How can a binder cover nonpolar side chains while also satisfying the charges and backbone groups among them? That is the problem at this site on a DUF6194 domain-containing protein from Actinomycetota, where aromatic and acidic residues share the strands, bordered by loops and a short helix.

The target sequence is: MHADEVKRYICDTFAGVSPVQSAGDTFFVYDPHDDLPAERMFPFAALLTSDSHDSASDLARRGSFRLDIGLMEATYRSRFGDATSEVDHTARDVLMPHPVHASRSWACVVDPAGLDGIAPLLAEAHELAARKHANRRAATS

The binder, a nanobody, starts as: DVQLQASGGGSVQAGGSLRLSCVASQNVDSFISIGWYRQVPGSQRERVALIKAAKPTYAGSVEGRFTISRDNAKNSIYLQMNNLKPEDSAVYYCRAIEYAQYWGQGTQVTVSS

Modelled complex:
Amino acid sequence: MHADEVKRYICDTFAGVSPVQSAGDTFFVYDPHDDLPAERMFPFAALLTSDSHDSASDLARRGSFRLDIGLMEATYRSRFGDATSEVDHTARDVLMPHPVHASRSWACVVDPAGLDGIAPLLAEAHELAARKHANRRAATS
Amino acid sequence: DVQLQASGGGSVQAGGSLRLSCVASQNVDSFISIGWYRQVPGSQRERVALIKAAKPTYAGSVEGRFTISRDNAKNSIYLQMNNLKPEDSAVYYCRAIEYAQYWGQGTQVTVSS
């Protein structure tokens, strides 16, 4: 798949998604009213085409992209367990612990061939972000 | 994990200037938002200056006197504070958001009349 196809899928499939550029890469925030203050701009997914955020996947030189997904802790444990292993973060079409943010239950995939196994994870990440957003608005109203 | 190291605080007379610095462990262009907050003991931390989508915004009490900026070559964000007032005395914290939020350890600013 191409990076632009994944970006369109995320923005068209999930309600209230706001893409935010950061050093030429795209971060996806749940901001349905375009009114989040800067201190609440927490992403649920990211689409990287450069090495500006980390260089673990060698994206720029390979002409590759990486999709990063903020998983629920339970989902992260179910997919990766507690096992320690070396991960090749340049491996394509393999769901992997995030090279930097695995401790926050982030996962990633370089150049996914399709969305079949990825789409449920994106939906979960989006739903969690929407729930957190709704809870915060209720607390402040 | 991302590290932020704040410095540049100190004591100054009213009307003086200080520049706060915050050095990040990565390129500061990689952050979704960056900013400065301040806190007086016993009070809530207050927003001072932010950059969101490259647009700076300021608390009304500091607008026209404080300027937030960044230097990507030095992995740094700055707060230039001019015409300081006693009510600007606080611990100042830098903050960044990428995959999560990150805070600097704070730097004390004391403005005497």

All structures and binding effects here are model predictions, and experiments might show something different. Each design is compared with the baseline, the best design so far. Numbering runs sequentially along each chain, and residues are the nanobody's unless assigned to the target.

## Positions 32, 101 and 102

What comes of proline in place of Ile32, aspartate in place of Gln101 and phenylalanine in place of Tyr102?

Predicted binding is reduced, so the starting design remains the baseline. There, Ile32 in CDR1 rests against target Phe27, Met41 and Pro43, and Gln101 in CDR3 meets target Phe42. Proline may distort CDR1, but the variant cannot be placed reliably enough to tell.

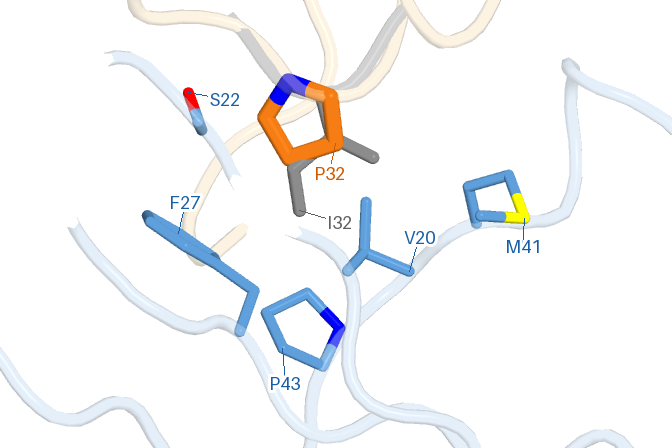
Proline in place of Ile32 near target Phe27, Met41 and Pro43, with the old side chain gray, the new orange and the target blue. Each close-up shows one of several predicted models, with close polar atoms joined by dashes; some don't hold up in repeat predictions, and the text doesn't count them.

## Positions 33, 50 and 52

What about arginine in place of both Ser33 and Lys52, with alanine in place of Leu50?

This design scores far below the baseline. Ser33 and CDR2's Lys52 normally hydrogen-bond to the backbone of target Ala38 and Leu36, respectively. The arginines may not reproduce those bonds, though their placement is uncertain.

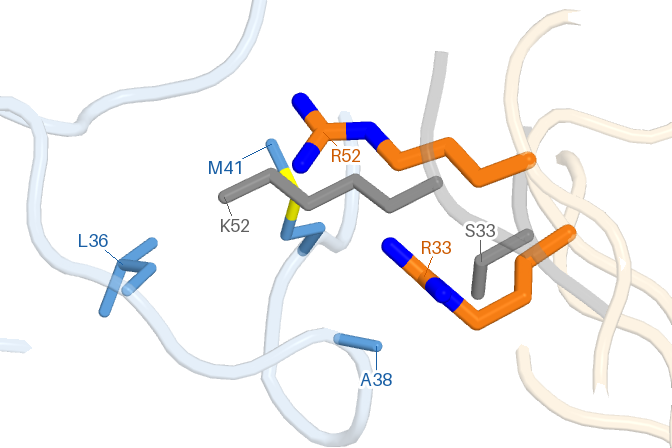
Arginines in place of Lys52 and Ser33, near target Leu36, Ala38 and Met41.

## Positions 30, 32 and 33

How does CDR1 fare with threonine in place of Ser30, leucine in place of Ile32 and phenylalanine in place of Ser33?

The design is predicted to bind far better and becomes the baseline. Thr30 keeps the backbone hydrogen bonds to target Ser22 and His53, while Leu32 stays against target Phe27 and Pro43 but leaves Met41. Phe33 gives up serine's hydrogen bond and lies across Ala38 and Glu39 of the target helix. Better nonpolar coverage may explain the gain, but no single change can be credited.

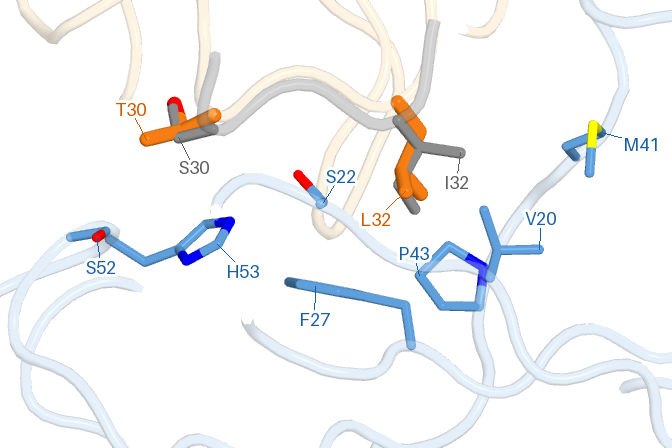
Leucine in place of Ile32 and threonine in place of Ser30, near target Ser22, Phe27, Pro43 and His53.

## Positions 32, 99 and 102

What follows from glutamine in place of Leu32, threonine in place of Tyr99 and leucine in place of Tyr102?

The combination is computed to be strongly unfavorable and has no dependable placement. In the baseline, CDR3's Tyr99 nestles among target Phe27, Ala46, His98, His101 and Trp106 and hydrogen-bonds to target Asp68. Threonine is probably too short to fill that pocket.

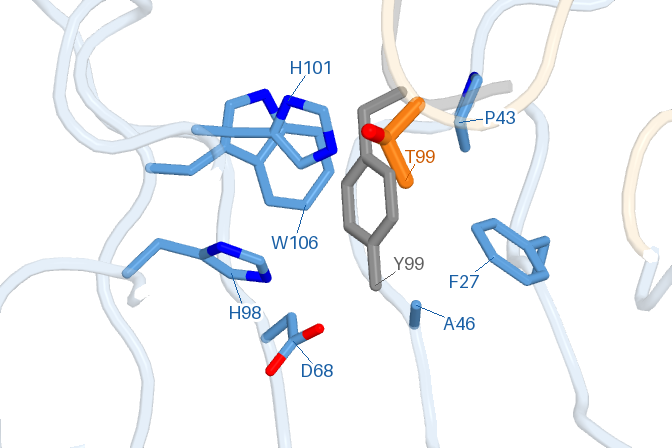
Threonine in place of Tyr99, overlaid on the baseline pose near target Phe27, Asp68 and Trp106.

## Positions 31, 32 and 33

What if CDR1 carries glutamine in place of Phe31, histidine in place of Leu32 and isoleucine in place of Phe33?

Predicted binding is greatly reduced. Phe31 only grazes target Ser22, so disturbed packing at positions 32 and 33 seems the likelier cause, although the new contacts are unresolved.

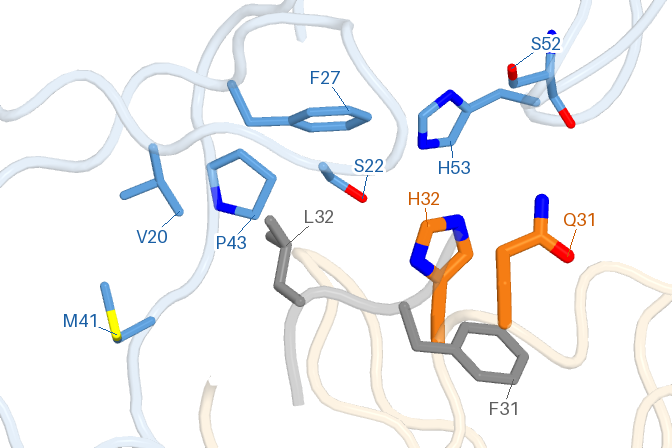
Histidine in place of Leu32 and glutamine in place of Phe31, overlaid on the baseline pose near target Ser22, Phe27 and Pro43.

## Positions 32, 97 and 99

How do arginine in place of Leu32, leucine in place of Ile97 and valine in place of Tyr99 fare?

They are predicted to impair binding severely, and no clear arrangement emerges. Arginine would bring charge to the target's nonpolar Phe27 and Pro43, while valine lacks tyrosine's ring and hydroxyl.

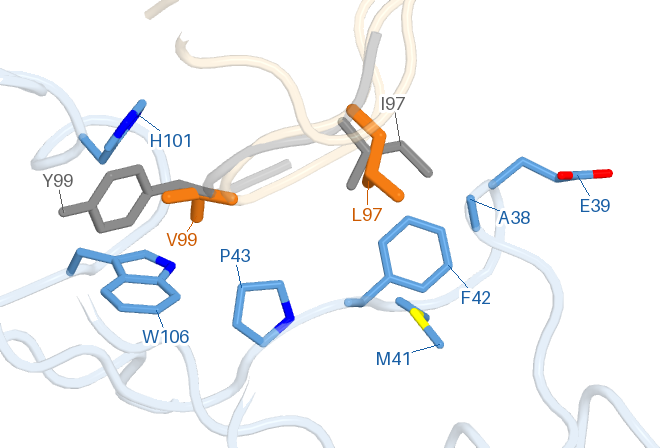
Valine in place of Tyr99 and leucine in place of Ile97, near target Glu39, Phe42 and Trp106.

## Positions 97, 98 and 101

What happens with arginine in place of Ile97 and aspartate in place of both Glu98 and Gln101?

Predicted binding is improved, and these CDR3 changes join the baseline. Like isoleucine, Arg97 leans on target Phe42, but it also hydrogen-bonds to the backbone of target Ala38, Glu39 and Met41. Arginine's donor-rich tip suits backbone carbonyls, which plausibly contributes. Asp98 keeps target Phe27 but loses His53, and Asp101 makes no lasting contact. Elsewhere, framework Tyr37 gains a hydrogen bond to target Glu39, while Phe33 and Lys52 lose some helix packing.

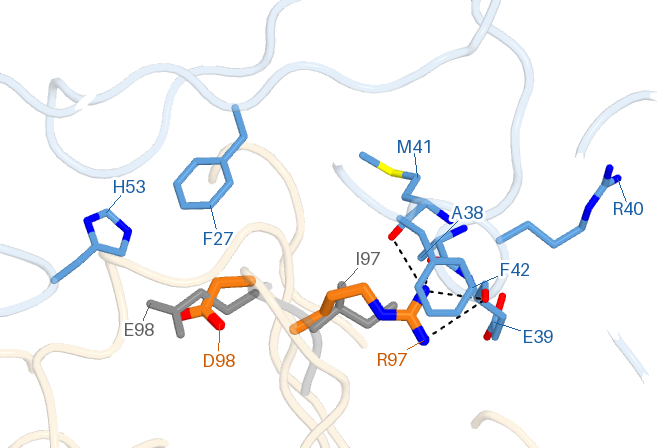
Arginine in place of Ile97 and aspartate in place of Glu98, near target Phe27, Ala38, Glu39, Met41 and Phe42.

## Positions 97, 99 and 102

What about histidine in place of Arg97, glutamine in place of Tyr99 and asparagine in place of Tyr102?

The design is predicted to bind far worse. Its orientation is uncertain, but histidine lacks arginine's reach toward the target backbone, and glutamine offers the pocket no aromatic face.

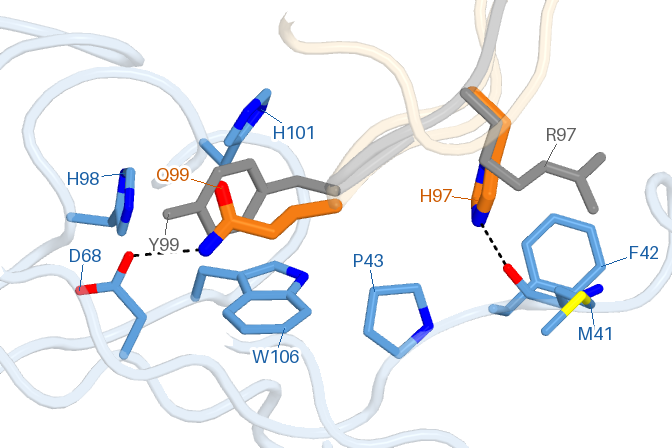
Glutamine in place of Tyr99 and histidine in place of Arg97, near target Phe42, Asp68 and Trp106.

## Positions 30, 97 and 99

Where do leucine in place of Thr30, asparagine in place of Arg97 and aspartate in place of Tyr99 lead?

The result scores far below the baseline, without a trustworthy modelled complex. Aspartate would put a negative charge near target Asp68, and asparagine probably cannot span arginine's backbone partners.

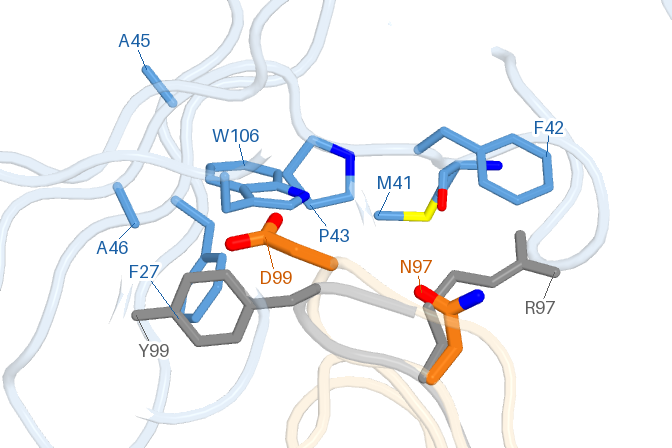
Aspartate in place of Tyr99 and asparagine in place of Arg97, overlaid on the baseline pose near target Phe27, Phe42 and Trp106.

## Positions 32, 95 and 99

What is the effect of tyrosine in place of Leu32, asparagine in place of Arg95 and phenylalanine in place of Tyr99?

Together they are computed to be highly unfavorable. Phe99 occupies the pocket but cannot hydrogen-bond to target Asp68. Tyr32 retains leucine's packing and adds a bond to the backbone of target Met41, while Asn95 loses only a marginal contact with target Glu39. Covering Asp68 without a polar partner may be costly, though that change is not isolated.

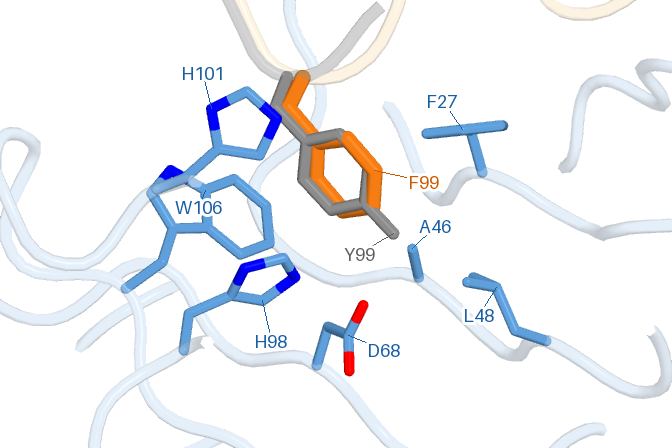
Phenylalanine in place of Tyr99, among target Phe27, Leu48, Asp68 and Trp106.

## Positions 32, 50 and 99

What results from valine in place of Leu32, arginine in place of Leu50 and threonine in place of Tyr99?

Predicted binding is sharply reduced, and the nanobody sits differently. Val32 moves to target Ser18, Pro19 and Val20, and Thr99 lies outside the pocket against target Met41. A new salt bridge from Arg50 to target Asp34 apparently does not compensate.

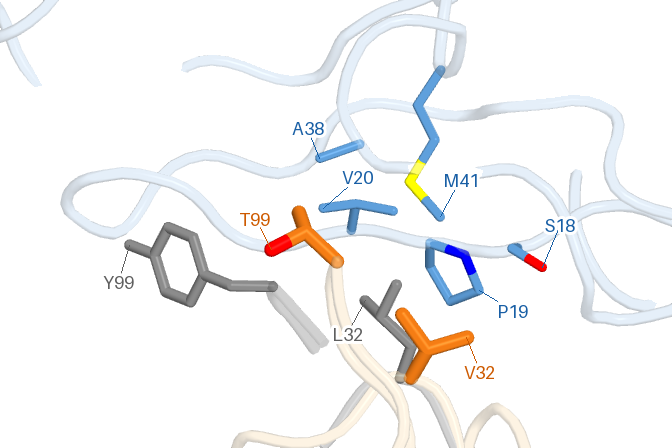
Threonine in place of Tyr99 and valine in place of Leu32, with the old binder overlaid on the new pose near target Pro19, Val20 and Met41.

## Positions 52, 98 and 100

How about tryptophan in place of Lys52, glutamine in place of Asp98 and aspartate in place of Ala100?

This design is predicted to bind much worse. Trp52 adds contact with target Ala38, and Gln98 leaves target Phe27 to hydrogen-bond with target His101. Asp100 forms a salt bridge with target Arg104, but framework Asp1 loses its own and bonds to target Val100 and Ser103. These exchanges do not readily explain so large a drop.

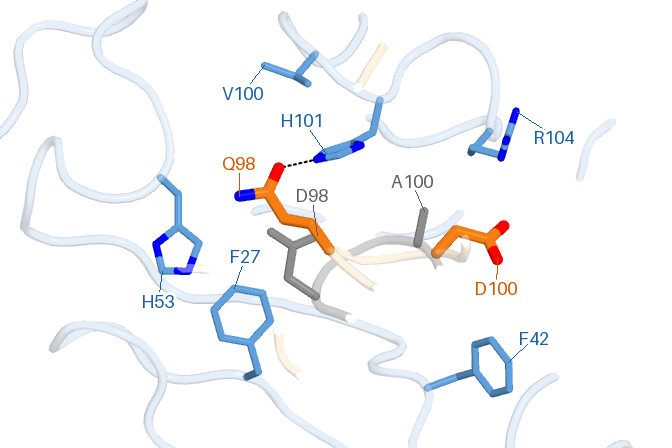
Glutamine in place of Asp98 and aspartate in place of Ala100, near target Phe27, His101 and Arg104.

## Positions 30, 32 and 98

What do isoleucine in place of Thr30, methionine in place of Leu32 and proline in place of Asp98 do?

They are predicted to impair binding greatly. Ile30 loses the backbone hydrogen bond to target His53, Met32 loses leucine's contact with target Val20, and Pro98 only brushes target Phe27. Asp1 and Tyr37 also release target Arg104 and Glu39, suggesting that the disturbance spreads to the framework.

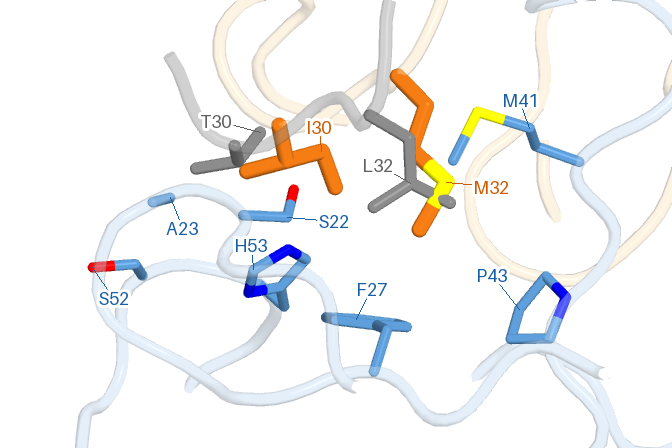
Isoleucine in place of Thr30 and methionine in place of Leu32, near target Ser22, Phe27 and His53.

## Positions 33, 97 and 100

What comes of leucine in place of Phe33, histidine in place of Arg97 and lysine in place of Ala100?

The design scores far below the baseline. Leu33 still meets target Ala38, but His97 keeps only the backbone bond to target Met41, and Tyr37 loses target Glu39. Lys100 probably repels nearby target Arg104, whose salt bridge with Asp1 disappears.

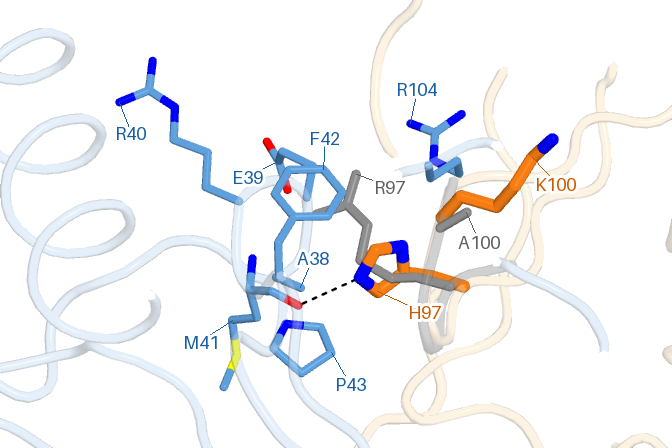
Histidine in place of Arg97 and lysine in place of Ala100, near target Met41, Phe42 and Arg104.

## Positions 30, 33 and 99

What happens with alanine in place of Thr30, tyrosine in place of Phe33 and lysine in place of Tyr99?

Predicted binding is much reduced, and the geometry is unclear. Lysine could in principle pair with target Asp68, but a flexible chain probably substitutes poorly for a ring among aromatic neighbors.

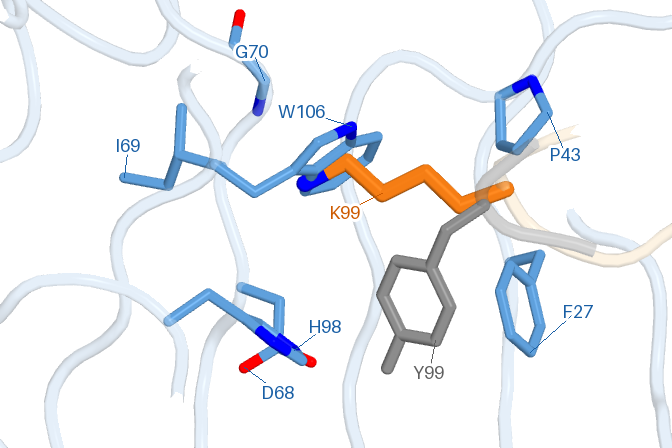
Lysine in place of Tyr99, overlaid on the baseline pose near target Phe27, Asp68 and Trp106.

## Positions 97, 99 and 100

How do tyrosine in place of Arg97, glutamine in place of Tyr99 and lysine in place of Ala100 fare?

They are computed to be very unfavorable. With no reliable structure, one can only infer that losing arginine's bonds, removing the pocket's ring and adding positive charge beside target Arg104 may each contribute.

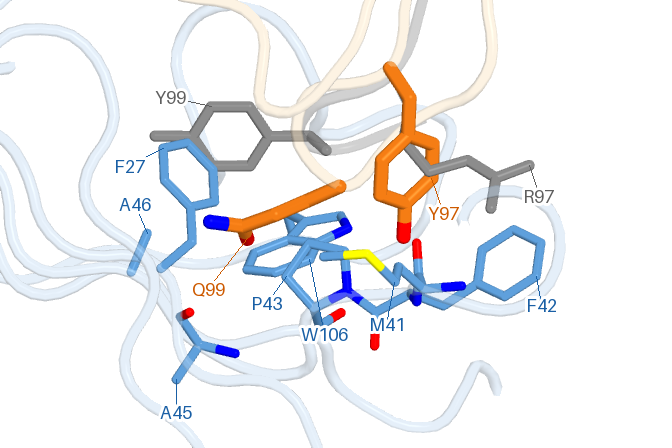
Glutamine in place of Tyr99 and tyrosine in place of Arg97, overlaid on the baseline pose near target Phe27, Phe42 and Trp106.

## What does this target want?

The best design, predicted to bind far better than the start and with a confidently modelled interface, carries Thr30, Leu32, Phe33, Arg97, Asp98 and Asp101.

Its sequence is: DVQLQASGGGSVQAGGSLRLSCVASQNVDTFLFIGWYRQVPGSQRERVALIKAAKPTYAGSVEGRFTISRDNAKNSIYLQMNNLKPEDSAVYYCRARDYADYWGQGTQVTVSS

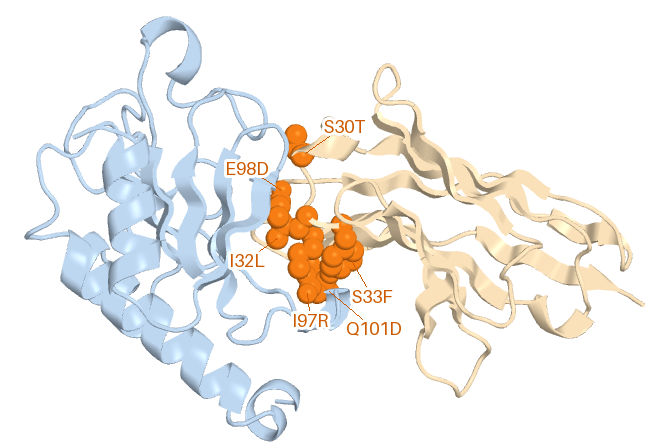
The final complex, with the target pale blue, the binder pale orange and side chains that differ from the start as orange spheres.

The predictions favor tyrosine at 99, its ring in the aromatic pocket and its hydroxyl on target Asp68, and arginine at 97, bonded to the backbone around the target helix. In CDR1 they favor a small polar residue at 30, leucine at 32 against target Val20, Phe27 and Pro43, and phenylalanine at 33 over target Ala38. The framework supplies polar partners: Tyr37 and Arg47 for target Glu39, and Asp1 for target Arg104.

They disfavor replacing Tyr99, shortening Arg97, putting polar or charged groups at 32, and exchanging the small Ala100 for either charge. Because every design combines several changes, these preferences at individual positions remain inferences.